Substitutions in a nanobody against a bacterial cytoplasmic protein

The starting design is a 120-residue nanobody that uses all three CDRs and part of its framework to sit against a bacterial cytoplasmic protein, or possibly one domain of it. All structures and binding changes here are computed predictions, not measurements.

Target sequence: MSVFDLSEDHPLRLAHKKSSNHRADIERSQRCGCFFCKKTFGPDQIVDWVDEDSTALCPECGIDSVIGDASDVQITKAFLEEMHTAWFAVS

Starting nanobody: EVQLVESGGGLVQPGGSLTLSCAASGSISSFLIIAWYRQAPGKKRELVAGIFSSGRLNYMDSVKGRFTISRDNAKNSVYLQMNSLRAEDTAVYYCAALRYEDGILRVIYWGQGTLVTVSS

Computed backbone of the complex, before any changes:
């Protein structure tokens, strides 16, 4: 089952929308996480941006799958694992 | 239309080594990442290691220092060298090819998997 079979207001889809064009949220965050590599880091560790400097790249793996905790999510191991599974691990 | 075929799985004792191979039937040069995933019984499929088109490598924390991912472009193949194997490494290992489609990074192809069993 693809994540695209979920409604657009499903929590996993809403969270994915917070992974791009999100610089204001990132700059207000205390903790960020990458749901591709599942590493966490402070926003000051982010050095590369895309989408006219509005979207963060993960400082560990370089993928644009970063979410900051100012996006109304807790950046936990379980959250990042659930996001990774939904977006990258379901066949 | 790329097929990914894993091989090299088997039964091995704790502390042993195995090399997994992922042979592609078509060019893998258009993919950003070729990755190894694994799935133990009753568990979710999890990323183990990835090799990027740039040559950058990524490993899950529990395998770092024990596993090495590599690529042989002439053979159109990706490998996972697994050393110091532990019981918790028992799983079916899958090769995956990822690229952006419509601005979203996605797995485009999965292999069928190869079973690794680590048991004393």
């Amino acid at each position: 089952m693809s994540v695209f079979d979920l409604s657009e207001d499903h929590p996993l889809r809403l969270a994915h929308k917070k992974s791009s064009n999100h610089r204001a949220d990132i700059e207000r965050s205390q903790r960020c996480g990458c749901f591709f590599c599942k590493k966490t880091f402070g926003p000051d560790q982010i050095v590369d941006w895309v989408d006219e400097d509005s979207t963060a790249l993960c400082p560990e793996c370089g993928i644009d799958s970063v979410i900051g905790d100012a996006s109304d999510v807790q950046i936990t191991k379980a959250f990042l694992e659930e996001m990774h599974t939904a977006w990258f691990a379901v066949s | 239309e790329v097929q990914l075929v894993e091989s090299g799985g088997g039964l091995v004792q704790p502390g042993g080594s195995l090399t997994l191979s992922c042979a592609a039937s078509g060019s893998i040069s258009s993919f950003l990442i070729i990755a190894w995933y694994r799935q133990a019984p009753g568990k979710k499929r999890e990323l183990v290691a990835g090799i990027f088109s740039s040559g950058r490598l990524n490993y899950m924390d529990s395998v770092k220092g024990r596993f090495t991912i590599s690529r042989d472009n002439a053979k159109n193949s990706v490998y996972l060298q697994m050393n110091s194997l532990r019981a918790e490494d028992t799983a079916v290992y899958y090769c995956a090819a990822l690229r952006y489609e419509d601005g979203i990074l996605r797995v485009i192809y999965w292999g069928q998997g190869t079973l690794v069993t680590v048991s004393s």

Numbering is sequential along each chain, without an antibody scheme. Binder Leu32, Ile33, Phe52 and Leu98 cover a hydrophobic patch formed by target Phe36, Cys61 and Ile63, while CDR3 residues Ile104 to Val107 extend over target Phe4, Trp87 and Phe88. Binder Tyr37 and Tyr100 hydrogen-bond to target His84 and Asp64 respectively, and binder Asp61 forms a salt bridge with target Lys39. Each mutant is built from and compared with the parent sequence, meaning the best design so far. Substitutions always refer to the binder.

R56G makes predicted binding much weaker. In CDR2, Arg56 lies against target Cys61 and hydrogen-bonds to the backbone of target Glu60. Glycine has no side chain to offer and may also loosen the loop, which could explain why the mutant has no reliable pose.

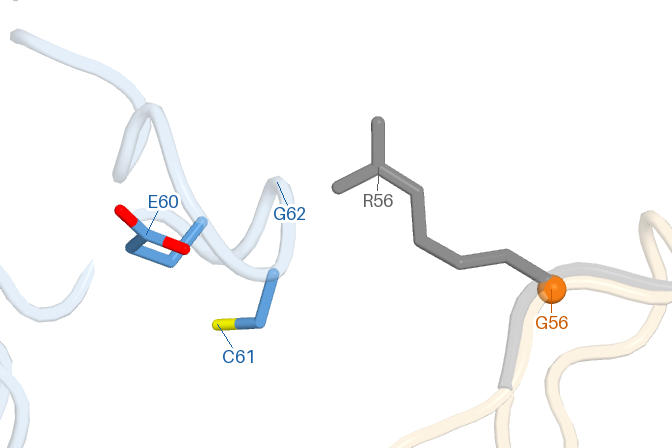
R56G near target Glu60, Cys61 and Gly62, with the old residue in gray, the new one in orange and the target in blue. The close-ups each come from a single predicted structure, whose polar contacts are dashed; the text counts only contacts that most of the models share.

With L105V, predicted binding is much weaker. Leu105 in CDR3 touches target Phe36, Ile63 and Phe88. Valine is also hydrophobic, but it is shorter and branches nearer the backbone, so it probably cannot fill the same space. Its own contacts are uncertain.

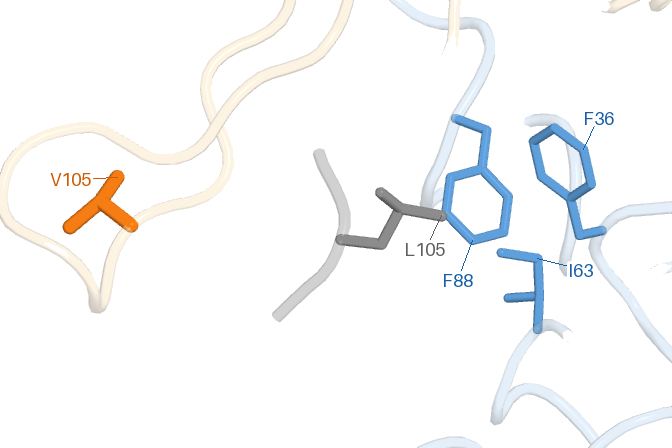
L105V beside target Phe36, Ile63 and Phe88.

L32N+I33L+F52N+Y100F gives far weaker predicted binding. Two hydrophobic side chains covering target Ile63 become polar asparagines, and binder position 100 loses the hydroxyl suited to target Asp64. Either change could hurt, but the mutant cannot be placed reliably and the effects cannot be separated.

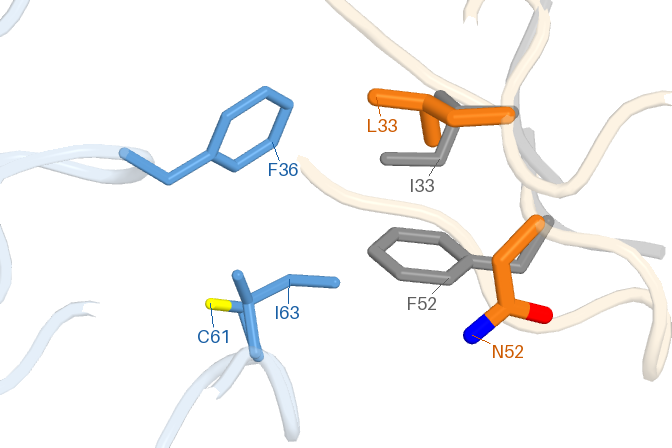
F52N and I33L with target Phe36, Cys61 and Ile63.

Predicted binding is much weaker for I33Y. Ile33 in CDR1 rests on target Phe36, and the bulkier tyrosine may crowd that spot, although there is no trustworthy structure to show a clash.

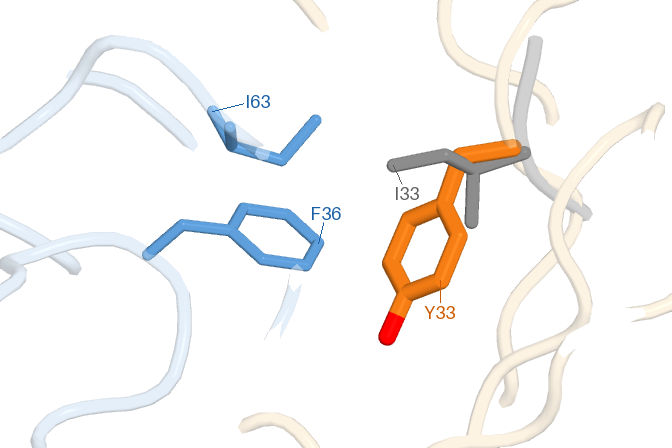
I33Y next to target Phe36 and Ile63.

F52L makes predicted binding stronger. Phe52 in CDR2 touches target Cys61 and Ile63, whereas leucine keeps only Ile63. Nearby, binder Asn58 picks up target Cys61, and binder Arg56 now hydrogen-bonds to the backbone of target Pro59. Farther away, binder Ile104 gains target His16, and binder Lys44 loses target Thr85. The smaller side chain plausibly lets the interface settle differently. F52L joins the parent sequence.

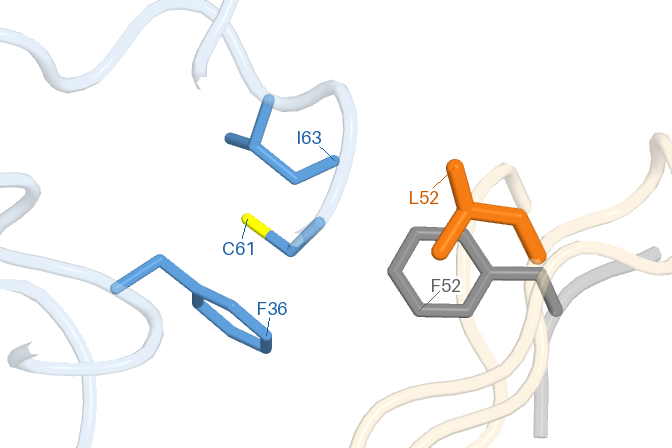
F52L among target Phe36, Cys61 and Ile63.

On this new parent sequence, I33Y again gives much weaker predicted binding. Binder Ile33 now contacts both target Phe36 and Ile63, while the tyrosine mutant has no dependable placement. Shrinking binder position 52 apparently does not make room for a ring here.

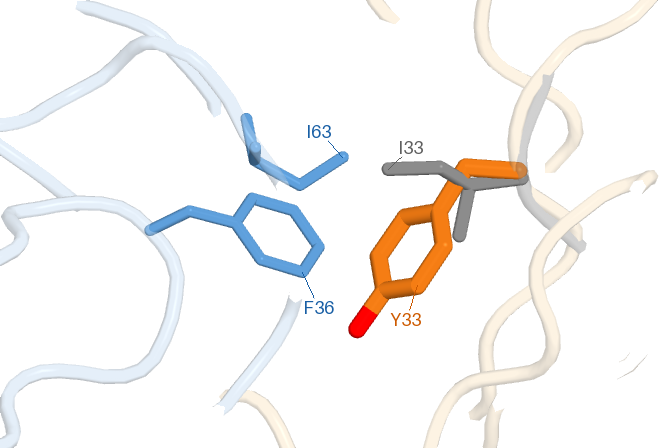
I33Y with target Phe36 and Ile63.

For I33L+N58H+L98A+V107P, predicted binding is far weaker. Binder Leu98 and Val107 both lean on target Phe88 in the parent sequence. Alanine removes much of one side chain, and proline may distort CDR3. The other two substitutions alter residues touching target Phe36, Ile63 and Cys61, and with the new pose uncertain, any of the four could contribute.

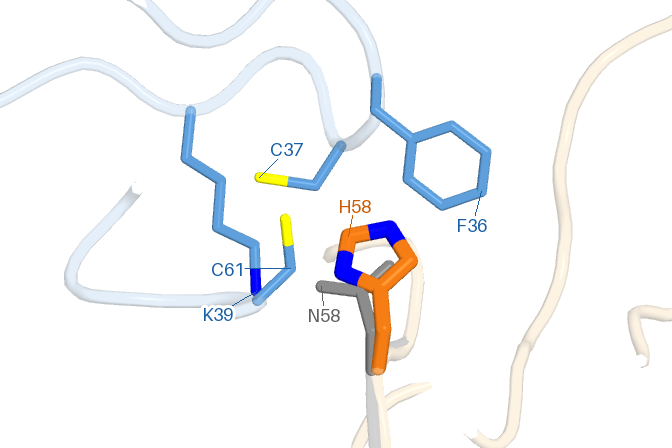
N58H near target Phe36, Cys37, Lys39 and Cys61.

I33W leaves predicted binding much weaker. Tryptophan finds no convincing arrangement in place of isoleucine against target Phe36 and Ile63. Together with the tyrosine results, this suggests a site too tight for large aromatics.

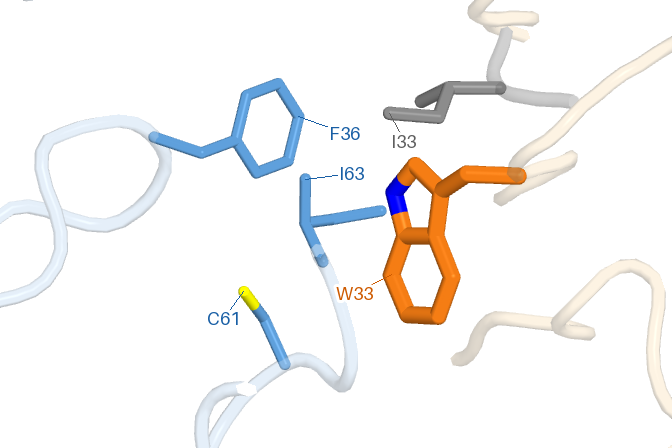
I33W beside target Phe36, Cys61 and Ile63.

With I104E, predicted binding is far weaker. Ile104 in CDR3 nestles among target Phe4, His16 and Trp87. The mutant's contacts are unresolved, but burying a carboxylate among these rings would probably cost hydration with little in return.

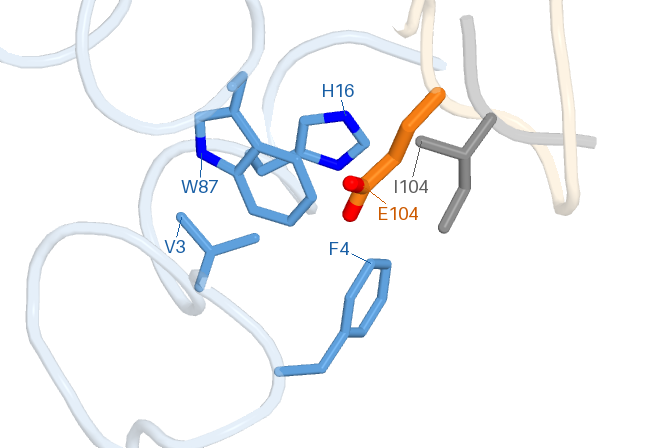
I104E with target Val3, Phe4, His16 and Trp87.

R56I leaves predicted binding essentially unchanged. Isoleucine loses the hydrogen bond to the backbone of target Pro59 but still lies against target Cys61. Set beside R56G, this suggests that packing matters more here than the charge or the hydrogen bond. The parent sequence keeps Arg56.

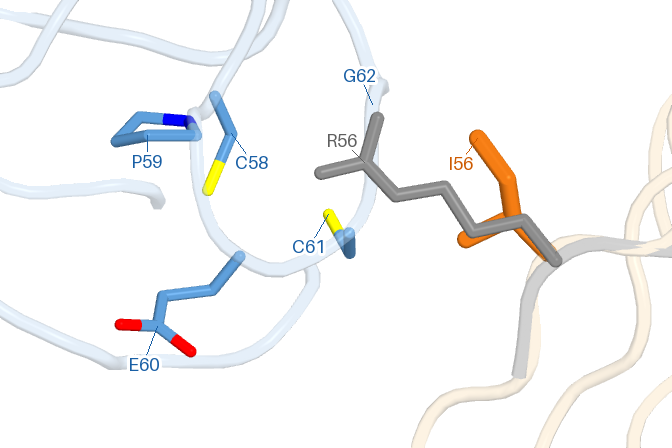
R56I along target residues Cys58 to Gly62.

R56S+Y59N+I104L+V107L results in much weaker predicted binding. Serine offers less bulk against target Cys61, and the leucines reshape side chains that meet target Phe4, His16, Trp87 and Phe88. Binder Tyr59 only grazes target Lys39 to begin with. No clear pose emerges, so the cause stays open.

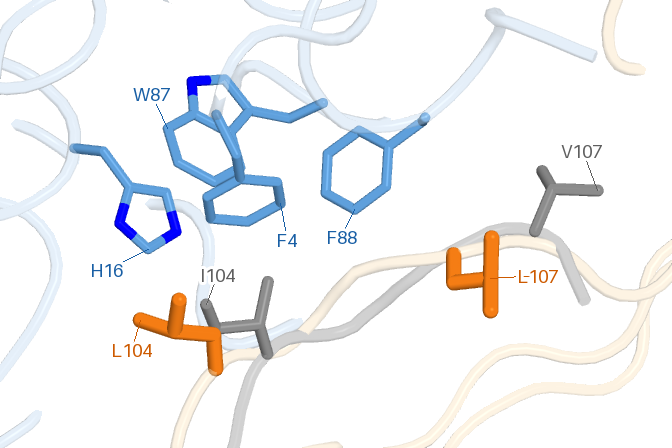
I104L and V107L near target Phe4, His16, Trp87 and Phe88.

Predicted binding is far weaker with L32G+L57G+N58T+Y59S. The mutant, which cannot be positioned with confidence, removes binder Leu32 from target Ile63 and changes the residue at binder position 58, beside target Cys61. Binder Leu57 makes no lasting target contact, but glycine there could destabilize CDR2.

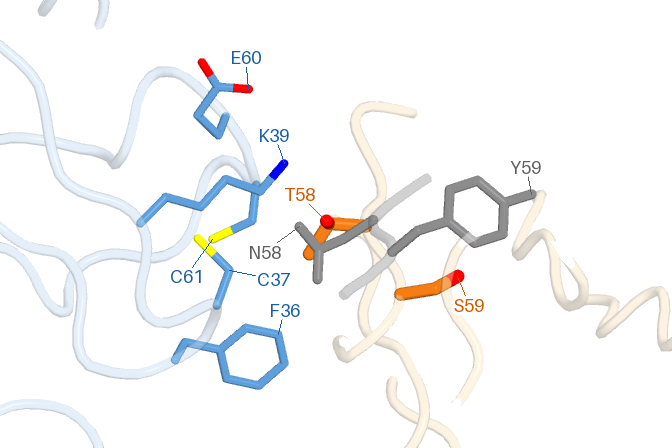
N58T and Y59S with target Phe36, Cys37, Lys39, Glu60 and Cys61.

I33L+S53N+L98A+R99E makes predicted binding much weaker. Binder Ser53 and Arg99 have no consistent target partners, while binder Ile33 meets target Phe36 and Ile63, and binder Leu98 meets target Phe88. The new contacts are unclear. Both mutants carrying L98A fare badly, so lost packing is a reasonable suspect, but that substitution is not tested alone.

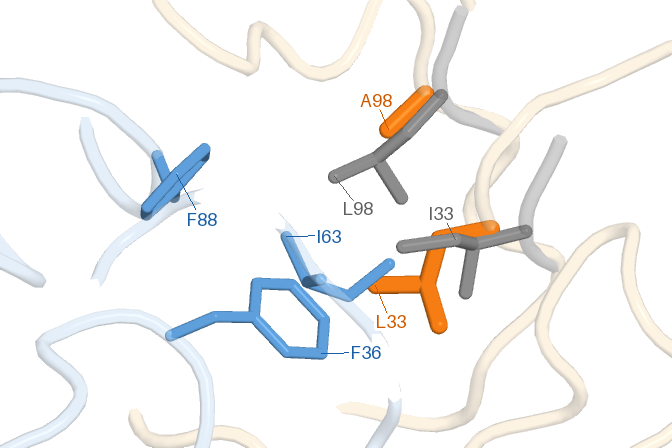
I33L and L98A beside target Phe36, Ile63 and Phe88.

For L52F+N58H+I104P+I108V, predicted binding is weaker. Binder Phe52 still touches target Ile63, and position 58 trades target Cys61 for Cys37. Binder Pro104 keeps target Phe4, His16 and Trp87, position 108 stays off the interface, and binder Tyr37 gains a hydrogen bond to the backbone of target Phe88. These contacts do not readily explain the loss, though undoing F52L probably contributes.

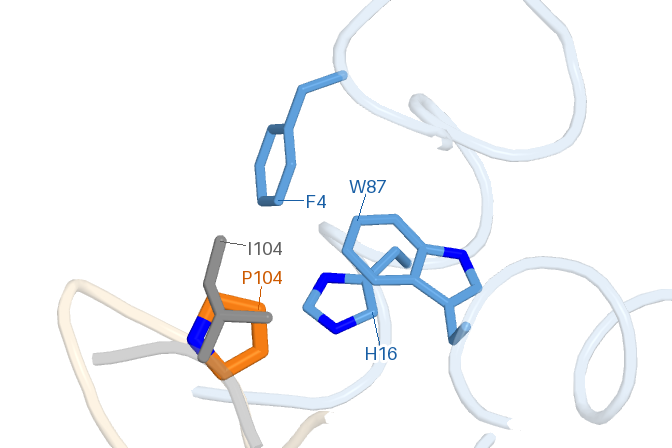
I104P among target Phe4, His16 and Trp87.

L52Y+N58E+Y59D+R106F gives much weaker predicted binding. It returns a ring to the position facing target Ile63, adds two acidic groups to CDR2 and replaces the arginine lying on target Phe4. Crowding or repulsion from target Glu60 could be responsible, but without a reliable pose both are guesses.

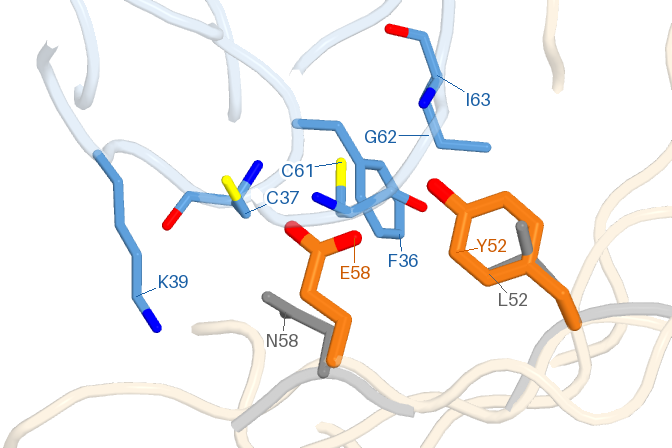
L52Y and N58E near target Phe36, Lys39, Cys61 and Ile63.

L105V, applied to the current parent sequence, again makes predicted binding far weaker. Here binder Leu105 rests only on target Phe88, yet the valine mutant still has no settled pose. Leucine's reach or backbone preference seems to matter in both backgrounds.

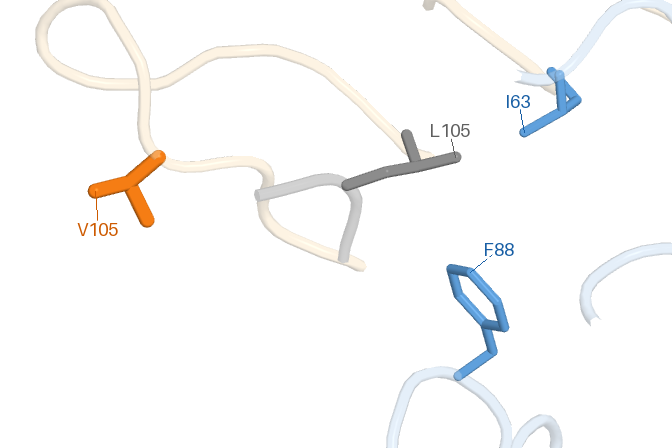
L105V with target Ile63 and Phe88.

With Y100R, predicted binding is stronger. In CDR3, tyrosine's hydrogen bond and packing with target Asp64 give way to a salt bridge. Pairing opposite charges likely explains the gain, which comes even though binder Tyr37 loses contact with target Ala89. The parent sequence now carries F52L+Y100R.

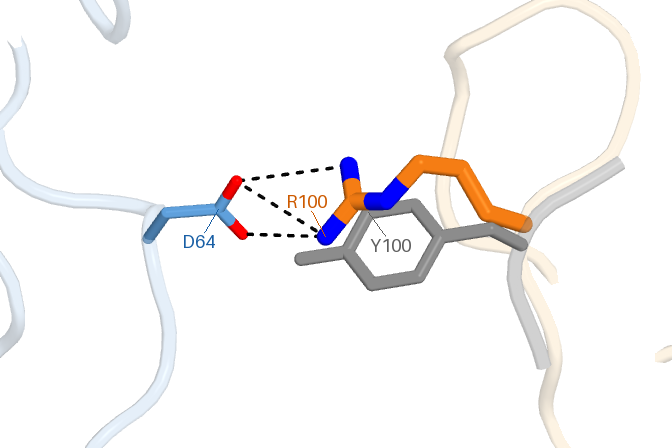
Y100R beside target Asp64.

L32Y+I33L+N58F+V107I gives stronger predicted binding. Binder Tyr32 keeps target Ile63, and binder Leu33 keeps target Phe36 and Ile63. Binder Phe58 reaches target Phe36 as well as Cys61, and binder Ile107 sits against target Phe88, which valine only brushes in the parent sequence. In the framework, Tyr37 gains target Val90, Met60 gains target Cys37, and Trp110 loses target Ala89. Fuller hydrophobic coverage is the likely reason, though no single substitution can take the credit. I33L also appears in three poorly performing combinations, which shows how little a group result says about one member. All four substitutions are kept.

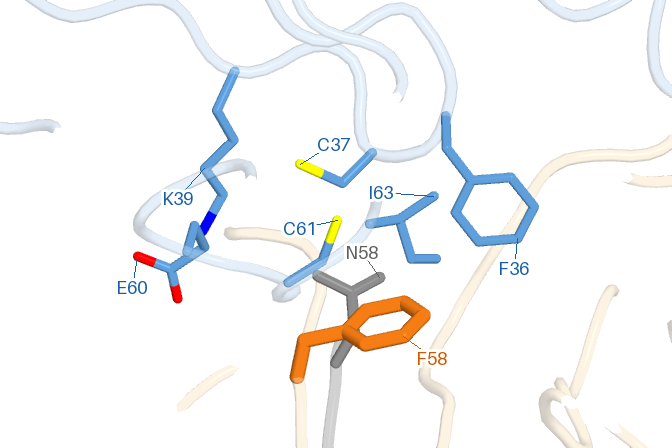
N58F with target Phe36, Cys37, Cys61 and Ile63.

The best design overall is L32Y+I33L+F52L+N58F+Y100R+V107I. Its predicted binding is much stronger than the starting design's, and its interface is modelled with confidence.

Final sequence: EVQLVESGGGLVQPGGSLTLSCAASGSISSFYLIAWYRQAPGKKRELVAGILSSGRLFYMDSVKGRFTISRDNAKNSVYLQMNSLRAEDTAVYYCAALRREDGILRIIYWGQGTLVTVSS

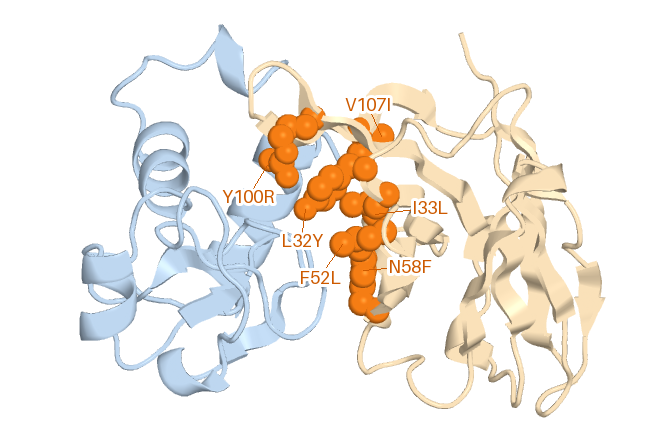
The whole final complex, with the target in pale blue, the binder in pale orange and side chains that differ from the start as orange spheres.

The predictions favor closely fitted hydrophobic side chains over two areas of this target. Over target Phe36, Cys61 and Ile63, that means isoleucine or leucine at binder position 33, leucine at 52, and enough side chain at 56 to pack, whether arginine or isoleucine. Aromatics fit at binder positions 32 and 58, at least in combination. Over target Phe4, Trp87 and Phe88, the favored binder residues are Ile104, Leu105 and Ile107, with Leu98 lying between the two areas.

Among polar contacts, the predictions favor binder Arg100 opposite target Asp64. The best design also pairs binder Tyr37, Asp61 and Lys64 with target His84, Lys39 and Glu60 respectively, though those framework positions are untested. On the binder, the predictions argue against large aromatics at 33, glycine at 56, glutamate at 104 and valine at 105, and less directly against making the other hydrophobic contact residues small or polar.